# A minibinder against a Planctomycetaceae DUF5666 domain

The binder covers a patch of β-strands, a short helix and the adjoining loop on a DUF5666 domain-containing protein from a Planctomycetaceae bacterium. All structures described here are predicted, and every outcome is computed from them rather than measured.

Target sequence: MKNRRVFLGTVLSLAGVCLLSDVRIADAKGGGTVTEISLSPVGGARGKGKAKYKVAGSERELQIEAELGRSLRGVSVQFLVNSNVVATLTTDAFGKVGFSANTKEGANVPNISPGTVVQVKRTGGAVLLQGTF

Starting binder, 84 residues: MRELTKEEALEEMKEFIEKKGFKNVKASIVYLDGRYLLRVESNSKEVARRIARETKEEFRARGVKPVGIVQTGKNATLYYEVPQ

Computed backbone of the complex, before any changes:
Amino acid sequence: MKNRRVFLGTVLSLAGVCLLSDVRIADAKGGGTVTEISLSPVGGARGKGKAKYKVAGSERELQIEAELGRSLRGVSVQFLVNSNVVATLTTDAFGKVGFSANTKEGANVPNISPGTVVQVKRTGGAVLLQGTF
Amino acid sequence: MRELTKEEALEEMKEFIEKKGFKNVKASIVYLDGRYLLRVESNSKEVARRIARETKEEFRARGVKPVGIVQTGKNATLYYEVPQ
């Protein structure tokens, strides 16, 4: 004789792969906000990065930085915001590179809202780092 | 409104750099990501920012808009979109 338990609960399966990043929010000078995320390795890549988005009155600023290590020194990479290339850059001797755009200087700053994806990729190659606002 | 050509944008930037007396600042046209850009190389992010701010109103009205500043080591490179 077998005990049977017919147990039909709703099986909720969260089968999605979710790339989560740390989001840090701080007050900006002038009564606005600064949102910062980490850019984390994907696909076996190494390195780290960060992206900061500042809104203060009419001022908007985007900053993206990457540290890809010495093995990726002097290489061409791209920074992307929601699949749009915002910069093509060459890493320094330490595999570092940075980008900034500020509306006070006349630059168009991409729209940054929750769910906006920032990526660092090799030009013509794979995504190395990724984060989500 | 009359847009600058990329060659005119380069020449006006060179004249601006010379008139203001910026040292170690060079302007060129480069082809990146399927388009021509005006590239302004400097050794100071502060200088690059000043150039962008001081050219902003005149250049924007004529189709020349900053993209942003790329920092590698101590070098700071300002890029502008230009009419193609």

In the starting model, the binder's third strand pairs with the target through backbone hydrogen bonds, Ile69 to target Ser100 and Gln71 to target Gly98. From the binder's second helix, Arg49 and Arg53 form salt bridges with target Glu105, while Lys56 hydrogen-bonds to the backbone of target Lys104. Binder Asp33, in a loop, hydrogen-bonds to target Gln78 and Thr88. Each mutant carries one or two swaps in the binder and is compared with the running best, initially this design.

## The third strand and its flanking contacts

When introduced together, K56A and I69F are predicted to impair binding severely. The mutant cannot be placed reliably on the target, so its contacts are unknown. Alanine lacks the reach and amino group with which binder Lys56 engages the target backbone, and phenylalanine adds a ring where the strands pair. Either could be responsible, and neither is kept.

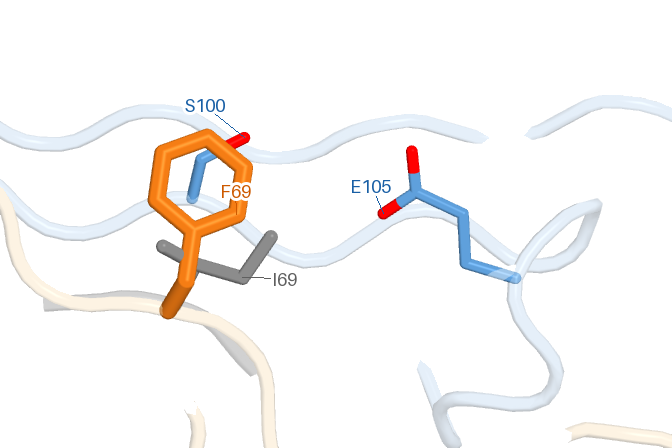
The I69F swap near target Ser100 and Glu105, with the old side chain in gray, the new one in orange and target residues in blue. Dashes in these pictures mark polar contacts in a single prediction; some don't hold up in repeat predictions, and the text doesn't count them.

Carrying L32Q and P66N, the binder is predicted to bind better than the running best. Gln32, on its first strand, rests against target Thr88, where leucine made no consistent contact. Asn66, on its third strand, retains proline's contacts with target Gly106 and Ala107 and adds a hydrogen bond to the backbone of target Glu105. Small polar groups suit exposed backbone, but the gain cannot be assigned to either swap alone. Both are carried forward.

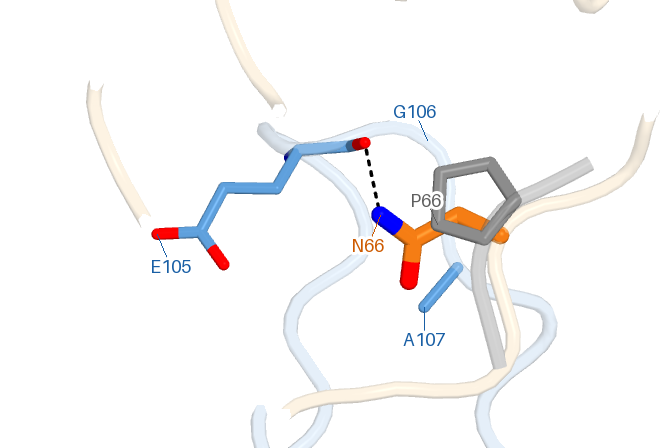
The P66N swap beside target Glu105, Gly106 and Ala107.

With I69Y in place, the binder appears in the model to fall far short of the running best. Tyr69 keeps the backbone bond to target Ser100 and lies against that residue, but binder Asn66 and Thr72 lose their hydrogen bonds to the backbone of target Glu105 and Thr90, respectively. The ring may disturb the fit at both ends of the strand, and isoleucine stays.

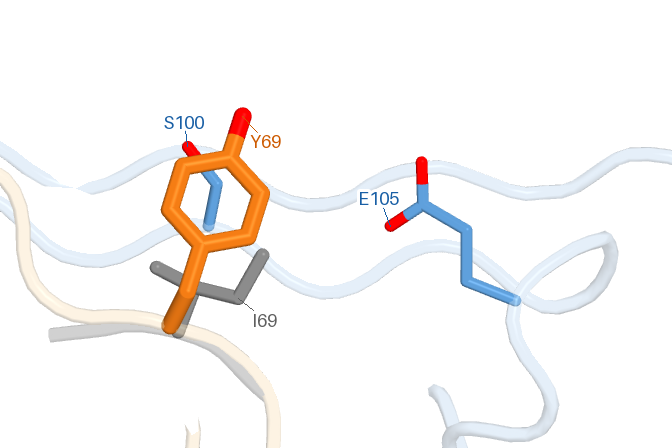
The I69Y swap with target Ser100 and Glu105.

The binder bearing D33N and N66S is predicted to underperform the running best by a wide margin. Asn33 gives up aspartate's hydrogen bonds to target Gln78 and Thr88 and instead touches target Val85. Ser66 still meets target Gly106 and Ala107 but loses the bond to the Glu105 backbone, and binder Ala52 loses contact with that glutamate. Both swaps remove polar anchors, so their effects cannot be separated, and both are dropped.

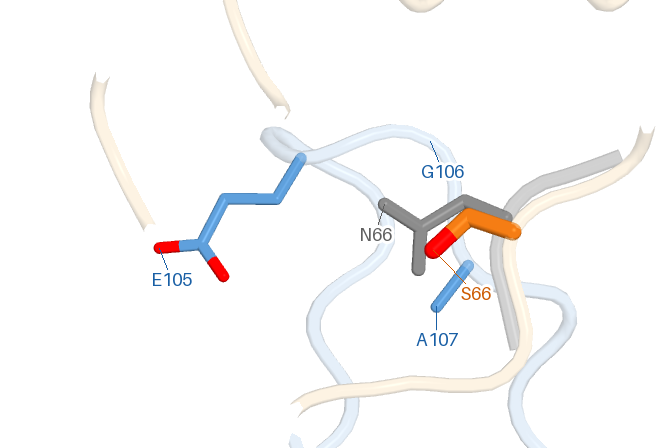
The N66S swap next to target Glu105, Gly106 and Ala107.

## Around the target's short helix and loop

Introducing V67L improves predicted binding. Like valine, leucine at this third-strand position only grazes target Val86, Phe99 and Ala101, and it no longer brushes target Ala107. The gain in contact is next door, where binder Asn66 forms a backbone-to-backbone hydrogen bond with target Asn108. Leucine may help indirectly by letting the strand settle against the loop, and this mutant becomes the running best.

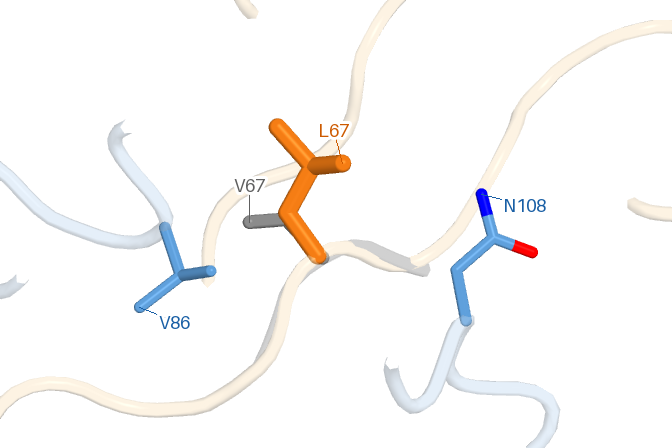
The V67L swap with target Val86 and Asn108.

Carrying K56T, the binder is expected to bind far worse than the running best. Threonine still touches target Glu105 and Gly106, but its hydrogen bond goes to the backbone of Glu105 rather than Lys104. Lysine's reach and positive charge probably matter at the end of the target helix, in keeping with the earlier alanine-containing mutant. Binder Lys56 is retained.

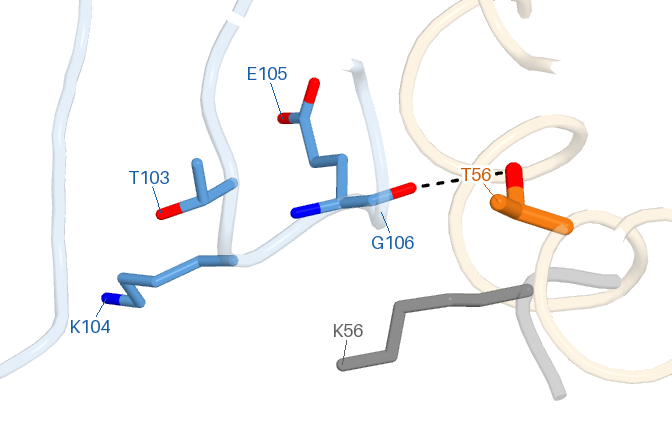
The K56T swap beside target Thr103, Lys104, Glu105 and Gly106.

With R49S in place, the binder appears to match the running best in predicted binding. Serine, on the second helix, replaces arginine's salt bridge to target Glu105 with a hydrogen bond. A neutral polar partner seems sufficient here, perhaps because other basic binder residues remain nearby. The swap is not adopted.

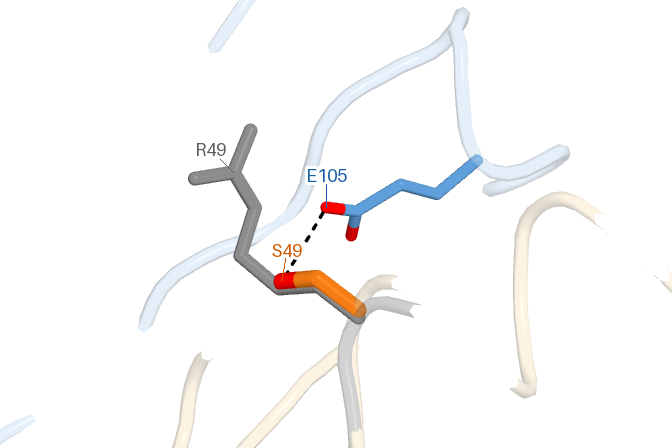
The R49S swap facing target Glu105.

The binder bearing L67P is predicted to perform far below the running best. Proline leans against target Glu105 and Gly106, while binder Asn66 loses its bond to the Glu105 backbone and its contacts with target Gly106 and Ala107. New interactions do not compensate: binder Gln32 bonds to the backbone of target Thr88, and binder Arg49 and Arg53 form salt bridges with target Glu61 and Glu105, respectively. Proline's rigid backbone probably pulls its neighbor out of position, and leucine stays.

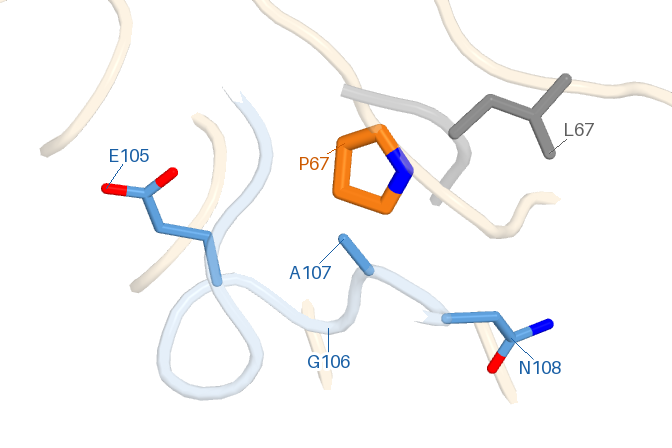
The L67P swap alongside target Glu105, Gly106, Ala107 and Asn108.

When introduced into this binder, N66K sharply impairs predicted binding. Asparagine fits against the target from Glu105 to Asn108, whereas the lysine mutant yields no dependable docked structure. A long, charged side chain may be hard to accommodate so close to the target backbone. The swap is discarded.

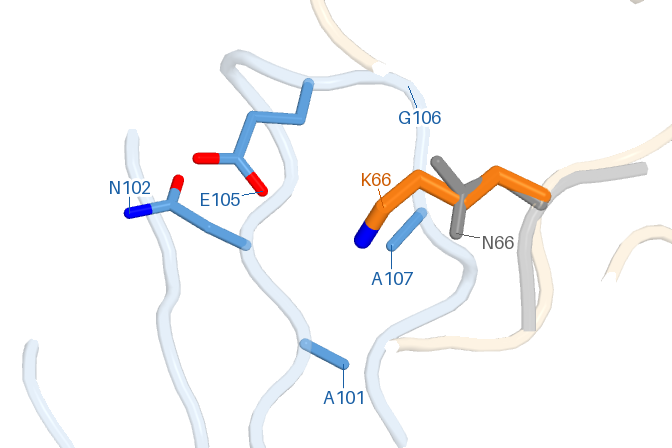
The N66K mutant laid onto the earlier design's pose, near target Ala101, Asn102, Glu105, Gly106 and Ala107.

## Along the paired strands

Carrying L67I and T72V, the binder is predicted to bind worse than the running best. Ile67 makes firmer contact with target Phe99 than leucine does. Val72, further along the third strand, still touches target Asp92 but loses threonine's contact with target Thr91 and its hydrogen bond to the Thr90 backbone. The missing hydroxyl is a plausible cause, although isoleucine may contribute. Neither swap is kept.

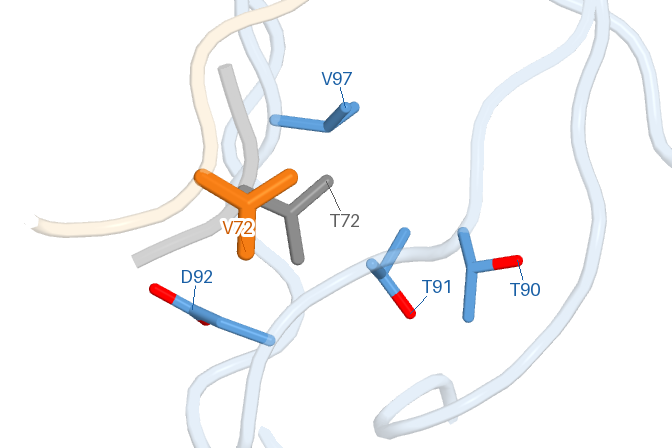
The T72V swap with target Thr90, Thr91, Asp92 and Val97.

With V70T in place, the binder appears in the prediction to outbind the running best. Threonine sits against target Leu89 as valine does, and binder Gln71 gains a contact with target Gly98. Threonine preserves the branched shape that favors a strand and may allow a closer pairing, but the contacts reveal no role for its hydroxyl. This mutant is the new running best.

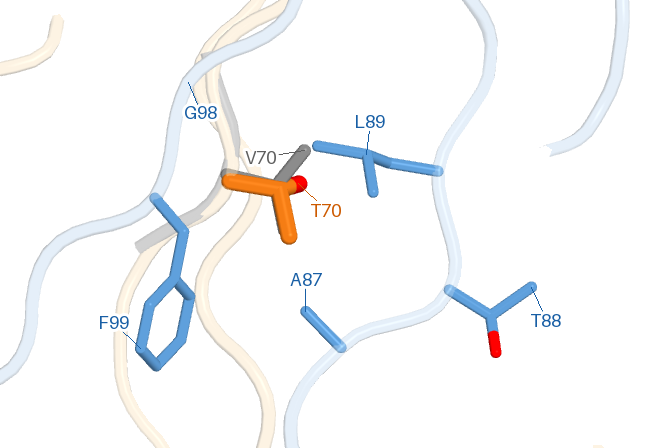
The V70T swap among target Ala87, Thr88, Leu89, Gly98 and Phe99.

The binder bearing G68T is predicted to underperform the running best greatly. Gly68 lies in the third strand, only lightly touching target Phe99, Ser100, Ala101 and Ala107, yet the mutant has no trustworthy placement on the target. There may be no room for a branched side chain, or the strand may need glycine's backbone freedom. Glycine stays.

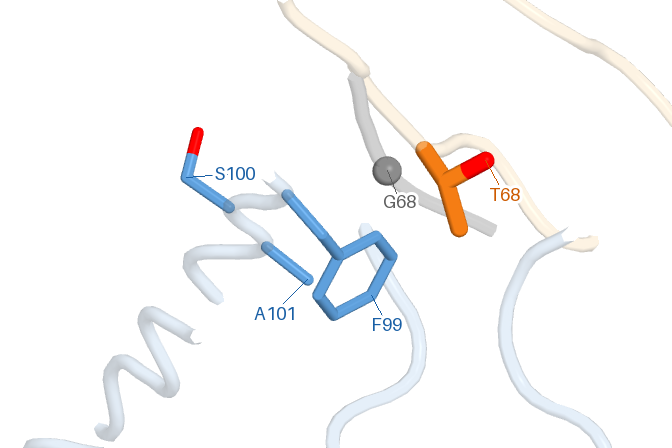
The G68T swap opposite target Phe99, Ser100 and Ala101.

## The rim of the interface and the target loop

Introducing K45I has essentially no effect on predicted binding. Lysine and isoleucine at this binder loop position both just skim target Ser100, so the charge seems to contribute little. The running best is unchanged.

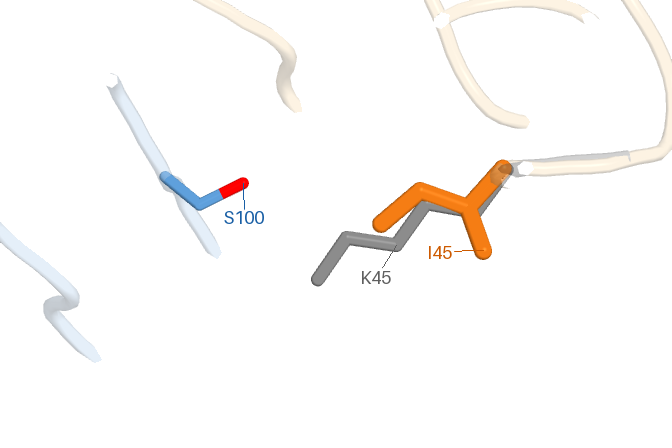
The K45I swap near target Ser100.

Carrying N66E, the binder is expected to bind far worse than the running best. The model finds no convincing arrangement to replace asparagine's contacts with the target loop. Glutamate's side chain cannot donate a hydrogen bond and would bring negative charge near target Glu105. Because lysine also fares badly, length or charge of either sign is a likelier explanation than repulsion alone. Asparagine is retained.

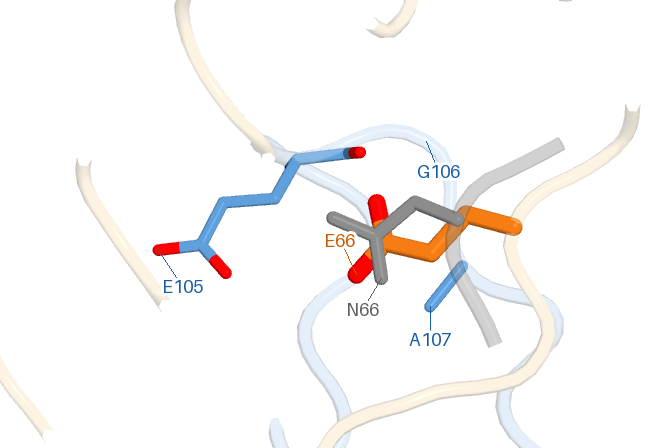
The N66E swap beside target Glu105, Gly106 and Ala107.

With K45M in place, the binder appears computationally to match the running best. Methionine makes the same faint contact with target Ser100, and binder Gln71 loses its close contact with target Gly98 at no evident cost. Position 45 again seems permissive, and lysine stays.

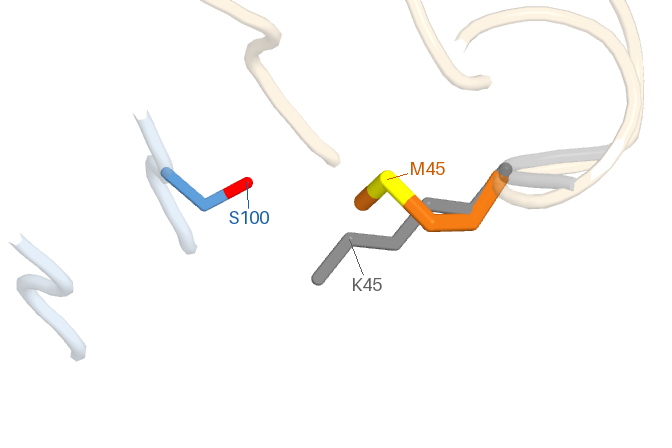
The K45M swap near target Ser100.

The binder bearing V47A is predicted to perform like the running best. Neither residue at this position in the second helix makes lasting contact with the target, which probably explains the tolerance. The swap is not carried forward.

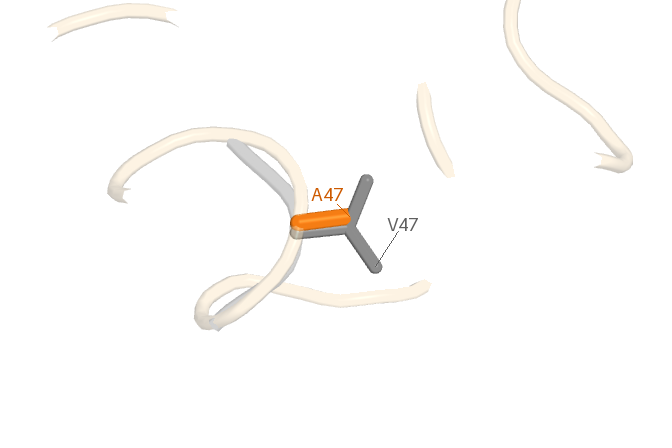
The V47A swap, with no target residue close enough to be drawn.

When introduced again, now alongside binder Thr70, N66K severely impairs predicted binding. As before, no reliable complex emerges, so the change further along the strand does not make lysine an acceptable substitute against the target loop. Binder Asn66 remains.

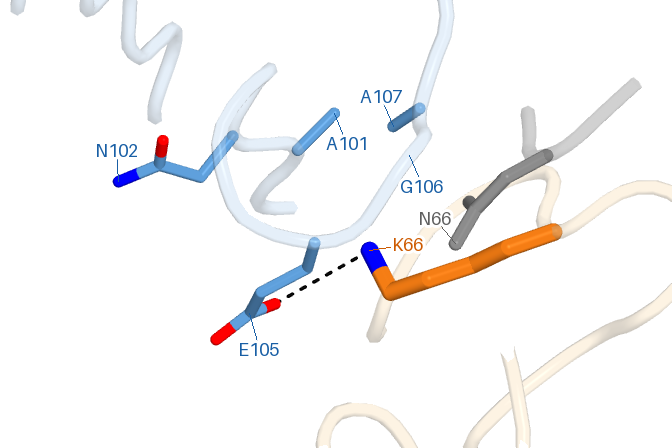
The N66K swap with target Ala101, Asn102, Glu105, Gly106 and Ala107.

Carrying A52I and K65Q, the binder is predicted to bind worse than the running best. Ile52, on the second helix, presses against target Glu105, which alanine only brushes. Gln65, on the third strand, turns lysine's faint contact with target Asn108 into a firm one and bonds to the backbone of target Gly106. Binder Asp33 also gains contact with target Val85. However, binder Arg53 and Lys56 lose contact with target Glu105 and Gly106, respectively. Isoleucine might wedge the helix away, but neither swap is tested alone, and both are dropped.

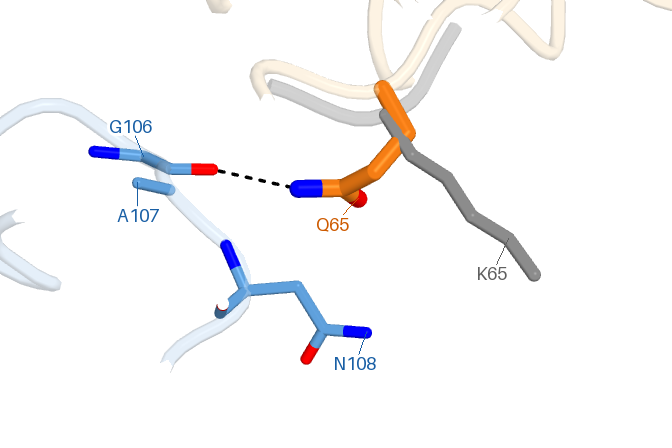
The K65Q swap alongside target Gly106, Ala107 and Asn108.

With Y79V in place, the binder appears to equal the running best in predicted binding. Tyrosine, on the fourth strand, makes only marginal contact with target Thr88, and valine makes no consistent contact. The ring seems to add little to the interface, and the swap is not adopted.

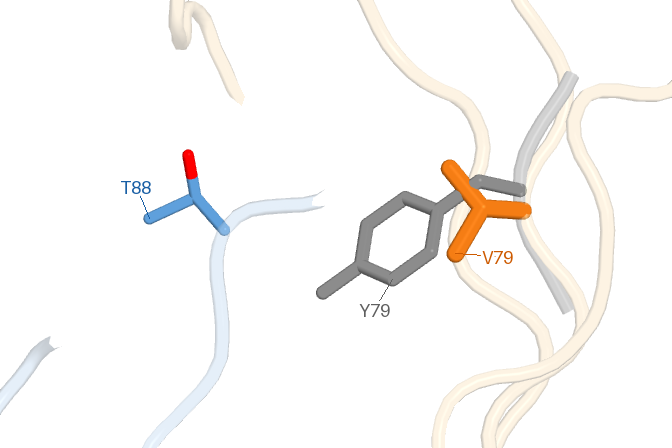
The Y79V swap near target Thr88.

## The complex as a whole

The best design carries L32Q, P66N, V67L and V70T. Its interface is modelled with confidence, and it is predicted to bind far better than the starting design.

Final binder: MRELTKEEALEEMKEFIEKKGFKNVKASIVYQDGRYLLRVESNSKEVARRIARETKEEFRARGVKNLGITQTGKNATLYYEVPQ

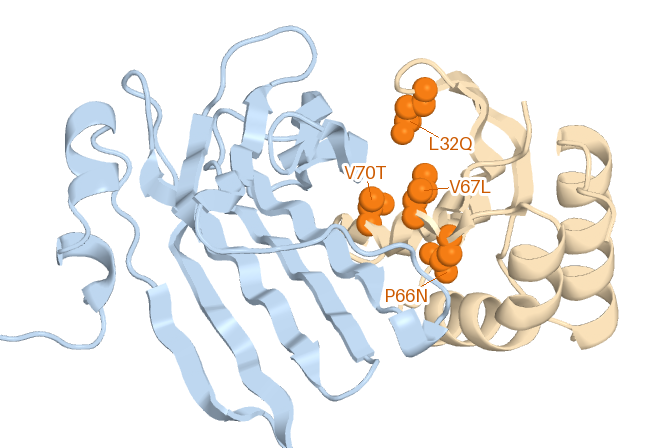
The final complex, with the target in pale blue, the binder in pale orange and side chains that differ from the start as orange spheres.

The predictions favor a binder strand that pairs with target Gly98 and Ser100 and is secured at both ends. At one end, compact, neutral binder Asn66 bonds to the backbone of target Glu105 and Asn108. At the other, binder Thr72 bonds to the backbone of target Thr90. Between them, the preferred binder residues are leucine at 67, glycine at 68, isoleucine at 69 and threonine at 70, the last against target Leu89.

Beside the strand, the models favor long, basic binder Lys56 reaching the backbone of target Lys104. Binder Asp33 and Gln32 supply polar side chains near target Thr88, although they, like Thr72, are varied only in double mutants. Binder positions 45, 47, 49 and 79 tolerate the swaps tried.

The changes to avoid in the binder, by these predictions, are long charged residues at 66, proline at 67, a branched side chain at 68, aromatic rings at 69 and short residues at 56. Extra contacts elsewhere do not offset the loss of those that hold the strand and helix against the target.